The binder covered a largely helical face near the C-terminal end of an isochorismatase-like domain-containing protein from Lactococcus. This surface was rich in aromatic side chains, interspersed with lysines and bordered by loops, and the 63-residue minibinder laid two helices across it.

Target sequence: MTKALLVIDLQNGVGPLFEFEKIIQNINQRICEFREKAEPIIFIQHQSVGLAEGSEPWQFVSELAIKPDDIVIAKTQGNAFYKTELKQTLDNLGIDALEICGAQTEYCVDATVKAAYYAGYQISVTPNAFSTVDTQEFPASKINKFYWGMWSWLSESSPLV

Starting binder: MRLPSDEEIRAEFERRFEELLDSLFGDQGGPPPTDAELSLFFSNAADMYDLVVHRHRQRAAAQ

Computed backbone of the complex, before any changes:
């Protein structure tokens, strides 16, 4: 099993993320662990009207432990596989398992987790390393808890009787 | 190790989903779920079930 870490959309204009300090610490720790094992890390960078390429909102947050030679893949839709180099990059690296973290829980993270699962990858989500914004309709804490529960089952989805 | 039946998958899915709903809205002092919350959660549950069944069929076809 060859595993890669996929770090989704940790950009200045994506937020404010519930418990940002906690999740960025956890993400950076996991990045460090992947580097120590020489396992691939892929950073996803979203582009949209509010995240125009080259703009300050589009730039990665300064807290992110990204390096200039790291792999960065741009996307314009929630699903990081859609019309991007992600699948080809993973194939070139021989990857069959993905660990996923980043933002936003119910949007790009969920879409990418489900797409990777559908495509046949072994999936895990980094504990306490994903988040979203609070809204009046959906407290971020409930969103995070719900999706964590569903993704955990998705990674364990061959129950034995 | 054997692959689960469709019935076993459904039973485990229903068990996990009920536990998750109880953890979000149980006796721990949150308000009852709103219609928007219920709609989001049940829609996601349906998607999850379809994904799990799809992967089960892919695994069975690879045997």
């Amino acid at each position: 099993m060859t595993k890669a870490l996929l770090v989704i959309d940790l950009q200045n204009g994506v937020g404010p993320l519930f418990e940002f300090e906690k999740i960025i610490q956890n993400i950076n720790q996991r990045i460090c662990e992947f580097r120590e094992k020489a396992e691939p890390i892929i950073f996803i960078q979203h582009q949209s009207v509010g995240l125009a390429e080259g703009s300050e909102p589009w730039q990665f947050v300064s807290e992110l432990a990204i390096k200039p030679d790291d792999i960065v893949i741009a996307k314009t839709q929630g699903n990081a596989f859609y019309k991007t180099e992600l699948k080809q990059t993973l194939d070139n690296l021989g990857i069959d398992a993905l660990e996923i973290c980043g933002a936003q829980t119910e949007y790009c993270v969920d879409a990418t987790v489900k797409a990777a699962y559908y495509a046949g990858y072994q999936i895990s989500v980094t504990p306490n390393a994903f988040s979203t914004v609070d809204t009046q309709e959906f407290p971020a804490s409930k969103i995070n808890k719900f999706y964590w529960g569903m993704w955990s089952w998705l990674s364990e989805s061959s129950p034995l009787v | 190790m054997r692959l689960p039946s469709d019935e076993e998958i459904r039973a485990e899915f229903e068990r996990r989903f009920e536990e998750l709903l109880d953890s979000l809205f149980g006796d721990q002092g949150g308000p009852p779920p709103t219609d928007a919350e219920l709609s989001l959660f049940f829609s996601n549950a349906a998607d999850m079930y379809d994904l799990v069944v799809h992967r089960h069929r892919q695994r069975a076809a690879a045997q």

All structures and effects of sequence changes came from computational prediction, with nothing measured. Below, residues spelled out in full are the binder's, and three-letter names are the target's unless marked otherwise.

## Position 52

The first mutant changed valine 52 to isoleucine in the second helix, where the valine rested against Trp153. Predicted affinity was higher, and the swap was kept. The isoleucine lay against Leu154 instead, and binder Met48 picked up Lys114. The extra carbon probably helped fill this hydrophobic patch.

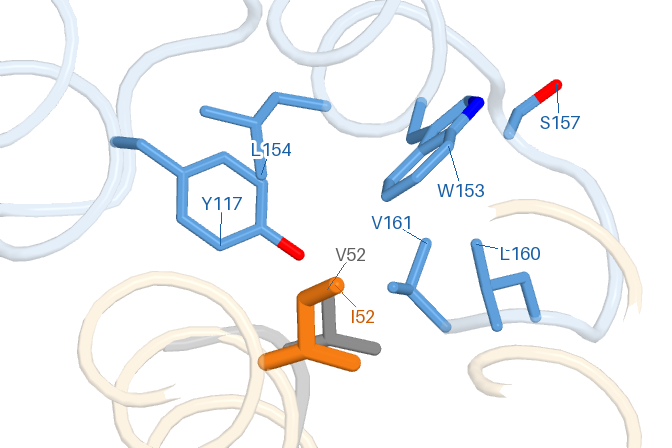
Valine 52 to isoleucine is shown near Trp153 and Leu154, with the old side chain gray, the new one orange and target residues blue. Dashes in these pictures mark polar contacts in a single prediction; the text goes by what most predictions agree on, which may be fewer bonds.

## Positions 16 and 51

Two swaps came together, arginine 16 to isoleucine and leucine 51 to methionine. In the first helix, the arginine lay on Trp153 and formed a salt bridge with Glu156; in the second, the leucine touched Lys114, Tyr117 and Tyr118. This mutant was expected to be a much weaker binder than the best design so far. Isoleucine 16 met Trp153, Pro159 and Leu160, while the methionine kept the leucine's partners. Losing the arginine's polar head may have mattered, but neither swap was tested alone.

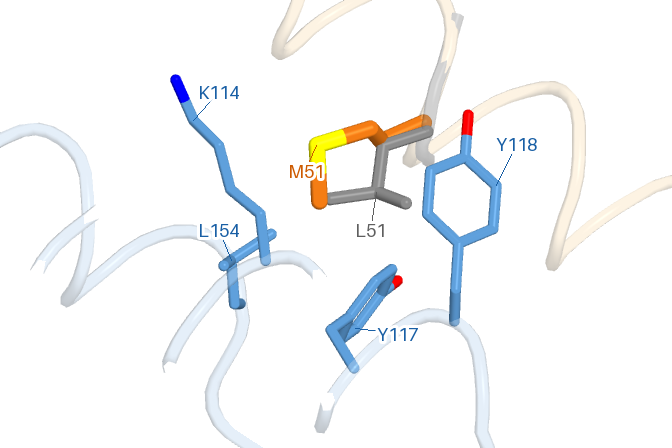
Leucine 51 to methionine is shown with Lys114, Tyr117 and Tyr118.

## Position 15

Arginine 15 to glutamate reversed a charge in the first helix, at a site with no lasting target contact. Predicted affinity was essentially unchanged, and the arginine stayed. The glutamate found no partner either, which probably explained the indifference.

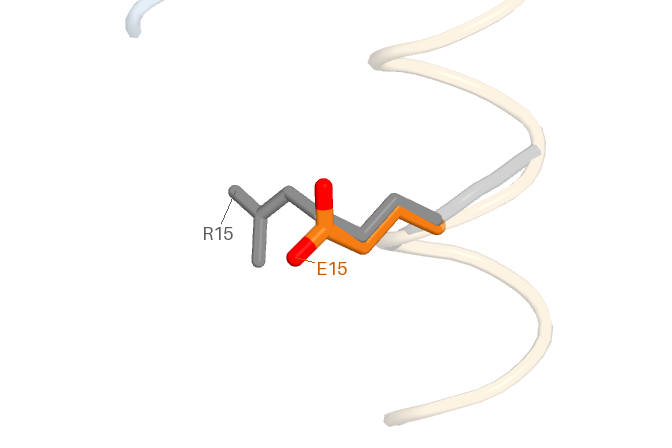
Arginine 15 to glutamate is shown, with no target residue near enough to draw.

## Position 44

Asparagine 44 to phenylalanine replaced a second-helix residue that hydrogen-bonded to Lys114 and Tyr147 and nestled against Phe146, Tyr147 and Met150. Predicted affinity fell sharply. The ring could not be placed reliably, so its contacts were unknown. It could not have made the amide's hydrogen bonds and was probably too bulky as well.

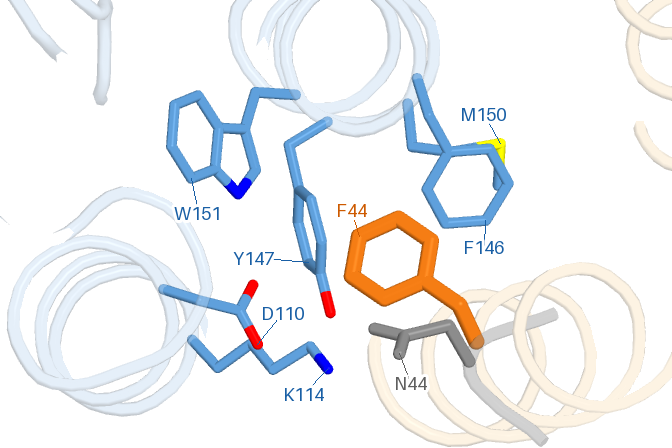
Asparagine 44 to phenylalanine is shown among Asp110, Lys114, Phe146 and Tyr147.

## Positions 31 and 54

This mutant combined proline 31 to arginine with histidine 54 to phenylalanine. The proline sat in the loop between the helices without a steady partner, and the histidine leaned on Tyr118. The result was expected to be a stronger binder, and both swaps were carried forward. The arginine only grazed Pro139 and Lys142, while the phenylalanine stayed on Tyr118. Nearby, binder Leu24 gained a backbone hydrogen bond to Lys142, and binder Glu37 lost its salt bridge to that lysine. A less polar ring might have suited Tyr118, though the credit could not be divided.

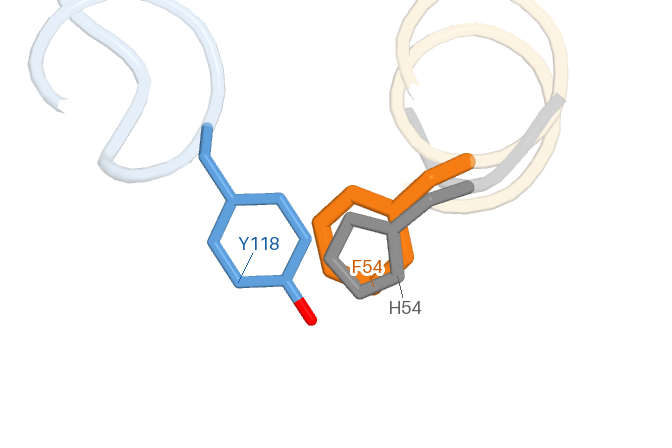
Histidine 54 to phenylalanine is shown beside Tyr118.

## Position 44 again

Next came asparagine 44 to serine, with the asparagine still hydrogen-bonded to Lys114 and Tyr147. Predicted affinity rose, making this the best design so far. The serine kept both partners and added a hydrogen bond to Asp110 and a backbone one to Lys114. Meanwhile, binder Arg16 traded its Glu156 salt bridge for hydrogen bonds to the backbone of Ser158 and Pro159. A small hydroxyl apparently fitted this polar pocket more closely than an amide.

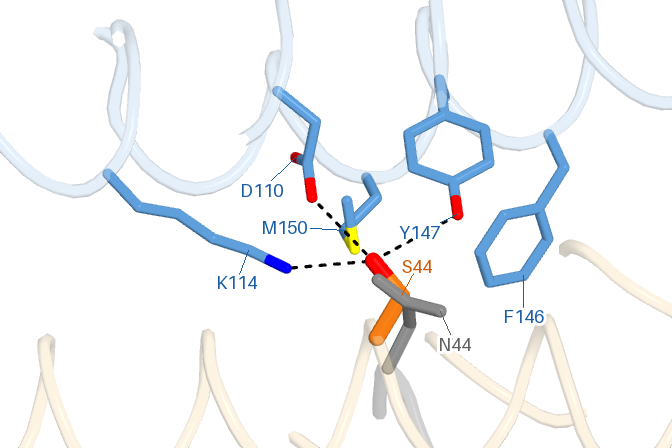
Asparagine 44 to serine is shown with Asp110, Lys114 and Tyr147.

## Position 17

Phenylalanine 17 to aspartate altered a first-helix residue that contacted Phe146 and Trp153. A far weaker binder was predicted, and the model gave no dependable placement for the aspartate. Losing the ring and putting a charge between aromatic side chains were the likely costs.

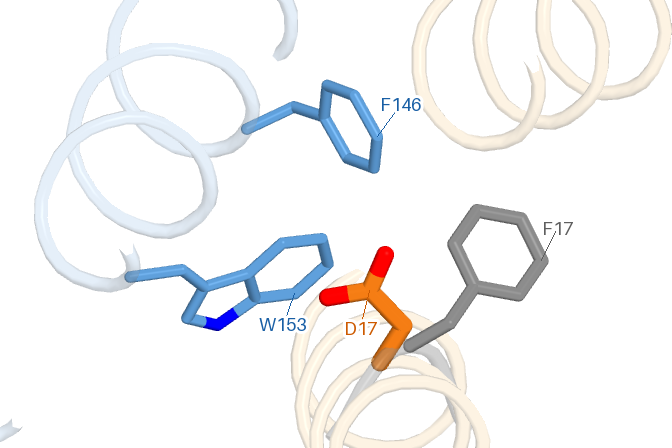
Phenylalanine 17 to aspartate is shown near Phe146 and Trp153, with the mutant laid onto the earlier design's pose.

## Positions 20 and 59

Leucine 20 to alanine was paired with arginine 59 to glycine. The leucine covered Phe146, Gly149 and Met150, whereas the arginine, late in the second helix, only brushed Val161. Predicted affinity was lower. The alanine reached just Phe146, and the glycine made no steady contact. Lost hydrophobic coverage was a plausible cause, but glycine could also have loosened the helix.

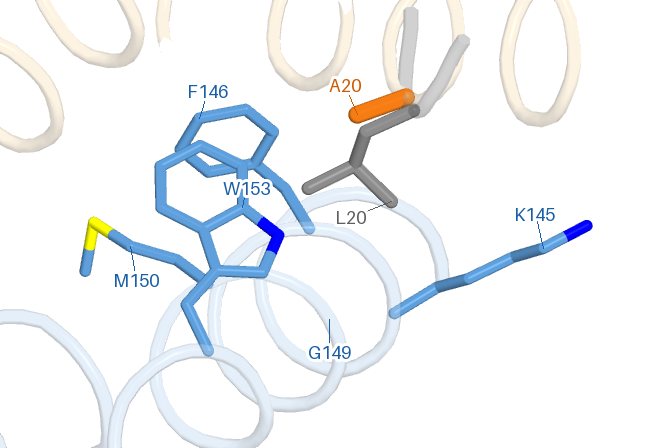
Leucine 20 to alanine is shown facing Phe146, Gly149 and Met150.

## Position 45

Alanine 45 to glutamate changed a second-helix residue lying just within reach of Phe146, Met150 and Trp153. The mutant was expected to bind much more weakly. The glutamate made only a glancing contact with Met150, and binder Leu20 lost its hold on that residue. There was probably neither room nor a charge partner for a carboxylate.

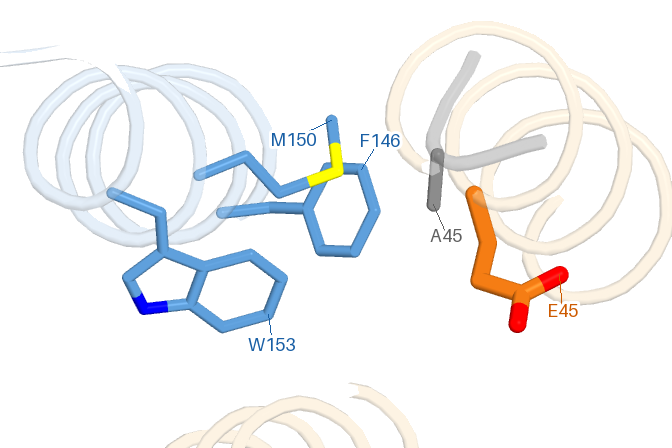
Alanine 45 to glutamate is shown with Phe146, Met150 and Trp153.

## Position 40

Leucine 40 to tyrosine enlarged a second-helix side chain that sat on Phe138. Predicted affinity dropped. The tyrosine still touched Phe138 and found no new partner, while the first helix lost contacts with Leu160 and Val161. The contacts did not clearly explain the decline.

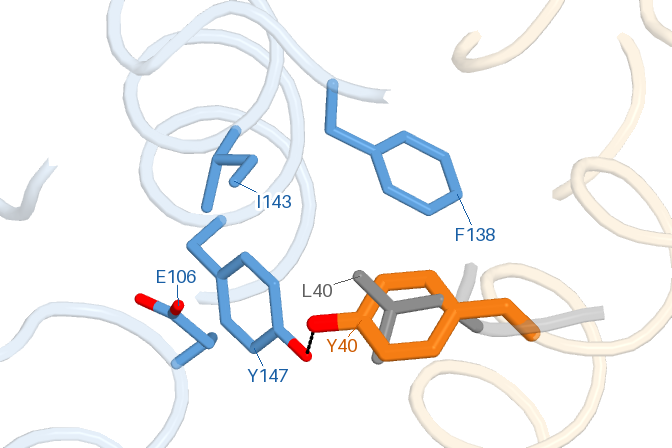
Leucine 40 to tyrosine is shown near Phe138, Ile143 and Tyr147.

## Position 36

Early in the second helix, alanine 36 to arginine replaced a residue touching Glu137 and Phe138. The change left predicted affinity about level and was not adopted. The arginine kept both neighbors and formed a salt bridge with Glu137, but at the rim of the interface, competition from water may have made that worth little.

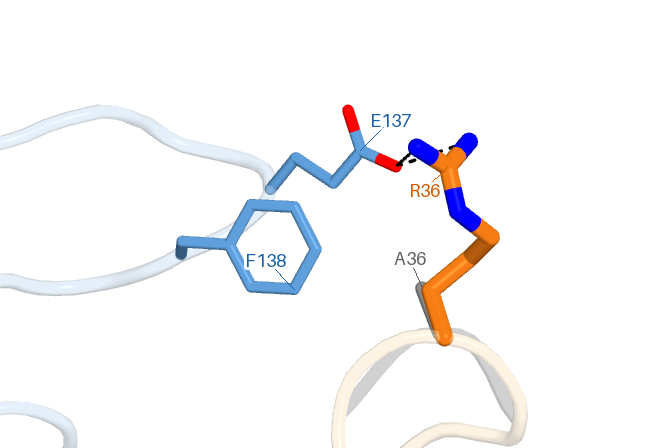
Alanine 36 to arginine is shown beside Glu137 and Phe138.

## Position 45 again

Alanine 45 to valine revisited the light contact with Phe146, Met150 and Trp153. This was expected to be a weaker binder. The valine pressed more fully against those residues, but binder Phe17 lost Trp153. Together with the glutamate, it suggested a tight spot where added bulk displaced neighbors and charge added to the penalty.

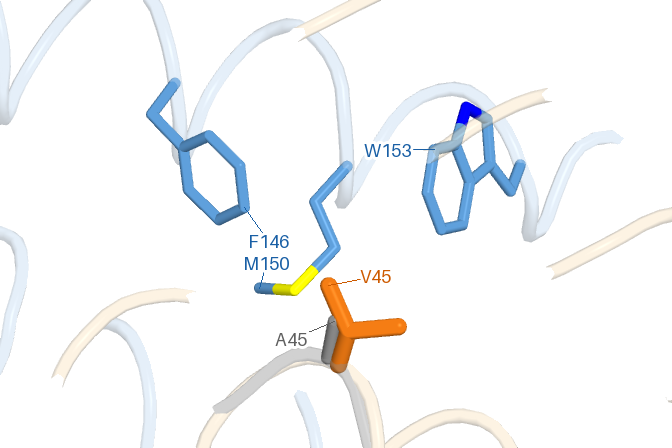
Alanine 45 to valine is shown against Phe146, Met150 and Trp153.

## Positions 40 and 44

Leucine 40 to glutamate came with serine 44 to methionine. The leucine rested on Phe138, and the serine hydrogen-bonded to Asp110, Lys114 and Tyr147. Predicted affinity was far lower. The glutamate stayed on Phe138 but brought its negative charge near Glu137, and the methionine lay against Phe146 and Tyr147 without the hydrogen bonds. Either change could have been responsible.

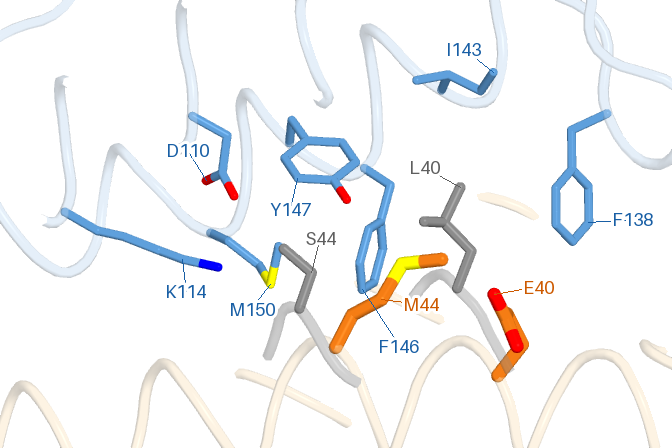
Serine 44 to methionine and leucine 40 to glutamate are shown with Asp110, Lys114, Phe138 and Tyr147.

## Positions 24 and 41

Leucine 24 to glutamate and phenylalanine 41 to glutamine altered both helices. The leucine touched Lys142, Lys145 and Phe146, and the phenylalanine sat among Lys142, Ile143, Phe146 and Tyr147. A large loss of affinity was predicted, and neither new residue could be positioned with confidence. Making both polar probably disrupted the hydrophobic cluster around Phe146, though their separate effects were unknown.

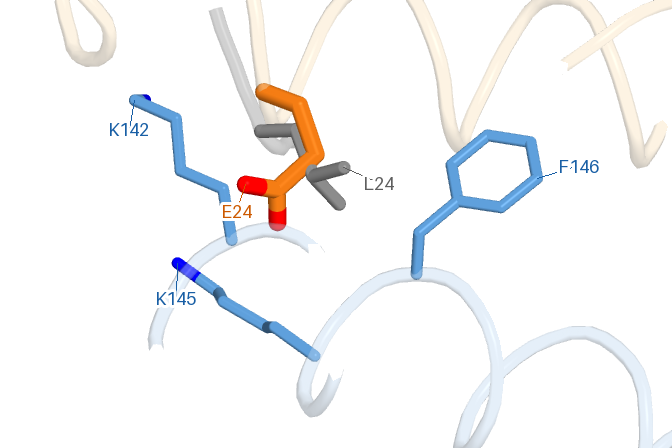
Leucine 24 to glutamate is shown with Lys142, Lys145 and Phe146.

## Positions 20 and 52

Here leucine 20 to arginine accompanied isoleucine 52 to valine. The leucine covered Phe146, Gly149 and Met150, and the isoleucine by now reached Tyr117, Leu154, Leu160 and Val161. The mutant was expected to be a much weaker binder. The arginine lost Met150, and the valine retreated to Trp153. Undoing the first swap probably cost something, and a charge on this nonpolar patch may have cost more.

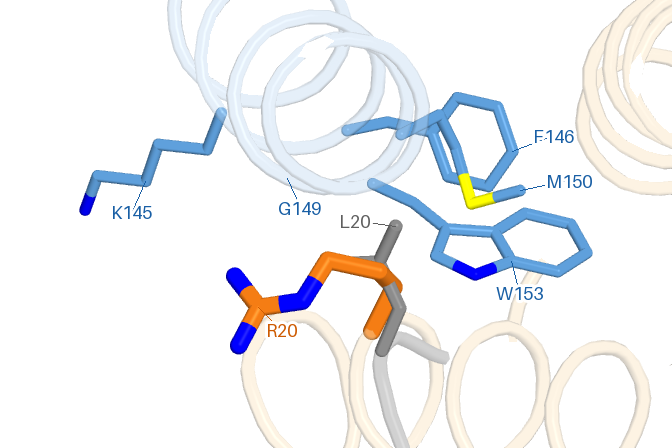
Leucine 20 to arginine is shown over Phe146, Gly149 and Met150.

## Position 52 again

Isoleucine 52 to methionine put an unbranched chain into the site lined by Tyr117, Leu154, Leu160 and Val161. Predicted affinity hardly moved, so the isoleucine remained. The methionine kept Tyr117 and Leu154 and exchanged the terminal residues for Trp153. The site seemed to accept either shape of hydrophobic side chain if it was larger than valine.

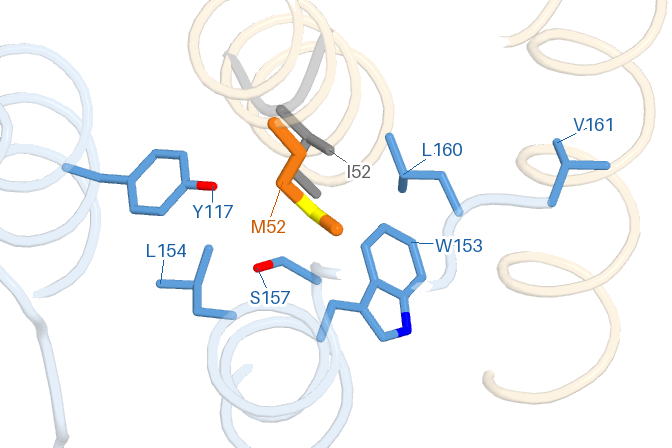
Isoleucine 52 to methionine is shown with Tyr117, Trp153 and Leu154.

## A return to position 44

Serine 44 to leucine changed the residue bonded to Asp110, Lys114 and Tyr147, this time with no accompanying swap. Predicted affinity was much lower. The leucine touched only Phe146, and the hydrogen bonds were gone. As with phenylalanine and methionine, a larger nonpolar group probably left the pocket's polar residues unsatisfied.

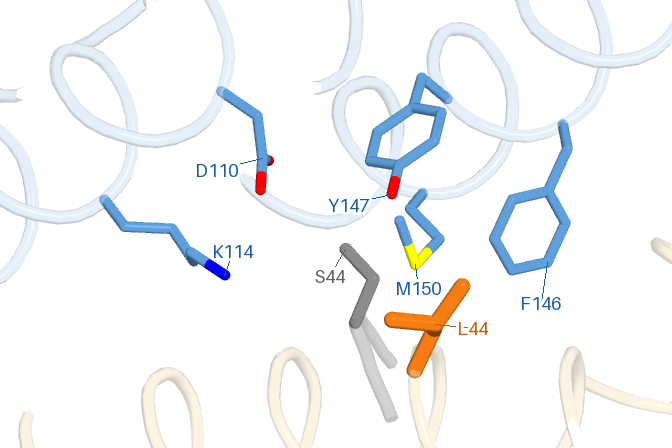
Serine 44 to leucine is shown near Asp110, Lys114, Phe146 and Tyr147.

## The best design and its interface

The best design overall carried proline 31 to arginine, asparagine 44 to serine, valine 52 to isoleucine and histidine 54 to phenylalanine. Its interface was modelled confidently, and its predicted affinity was far higher than that of the starting binder.

Final binder: MRLPSDEEIRAEFERRFEELLDSLFGDQGGRPPTDAELSLFFSSAADMYDLIVFRHRQRAAAQ

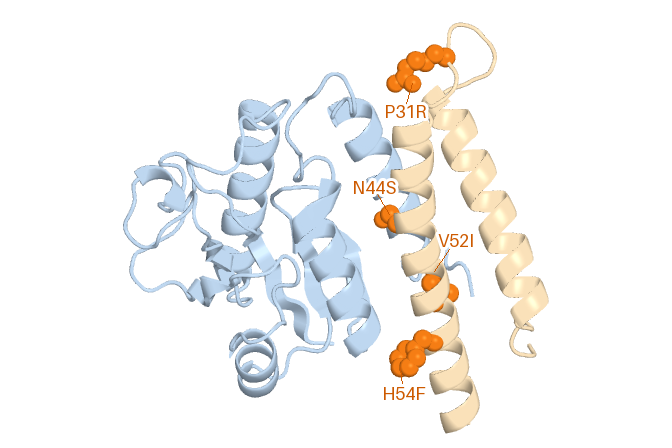
The whole final complex is shown with the target pale blue, the binder pale orange and the side chains that differ from the start as orange spheres.

The predictions favored a hydrophobic cover over the target's Phe146, Met150 and Trp153, supplied by binder Phe17, Leu20, Leu24 and Phe41, although only Phe17 was swapped on its own. Beside it, they favored a small hydrogen-bonding residue at binder position 44, ideally serine, to meet Asp110, Lys114 and Tyr147. Binder position 45 did best as alanine, position 40 as leucine on Phe138, and position 52 as isoleucine or methionine against Leu154. Arginine at 16 and 31, leucine at 51 and phenylalanine at 54 were supported only by paired swaps.

The models disfavored charge in the hydrophobic center, bulky nonpolar groups at position 44 and added volume at position 45. New charges at the periphery, even one that formed a salt bridge, brought no predicted gain when tried alone.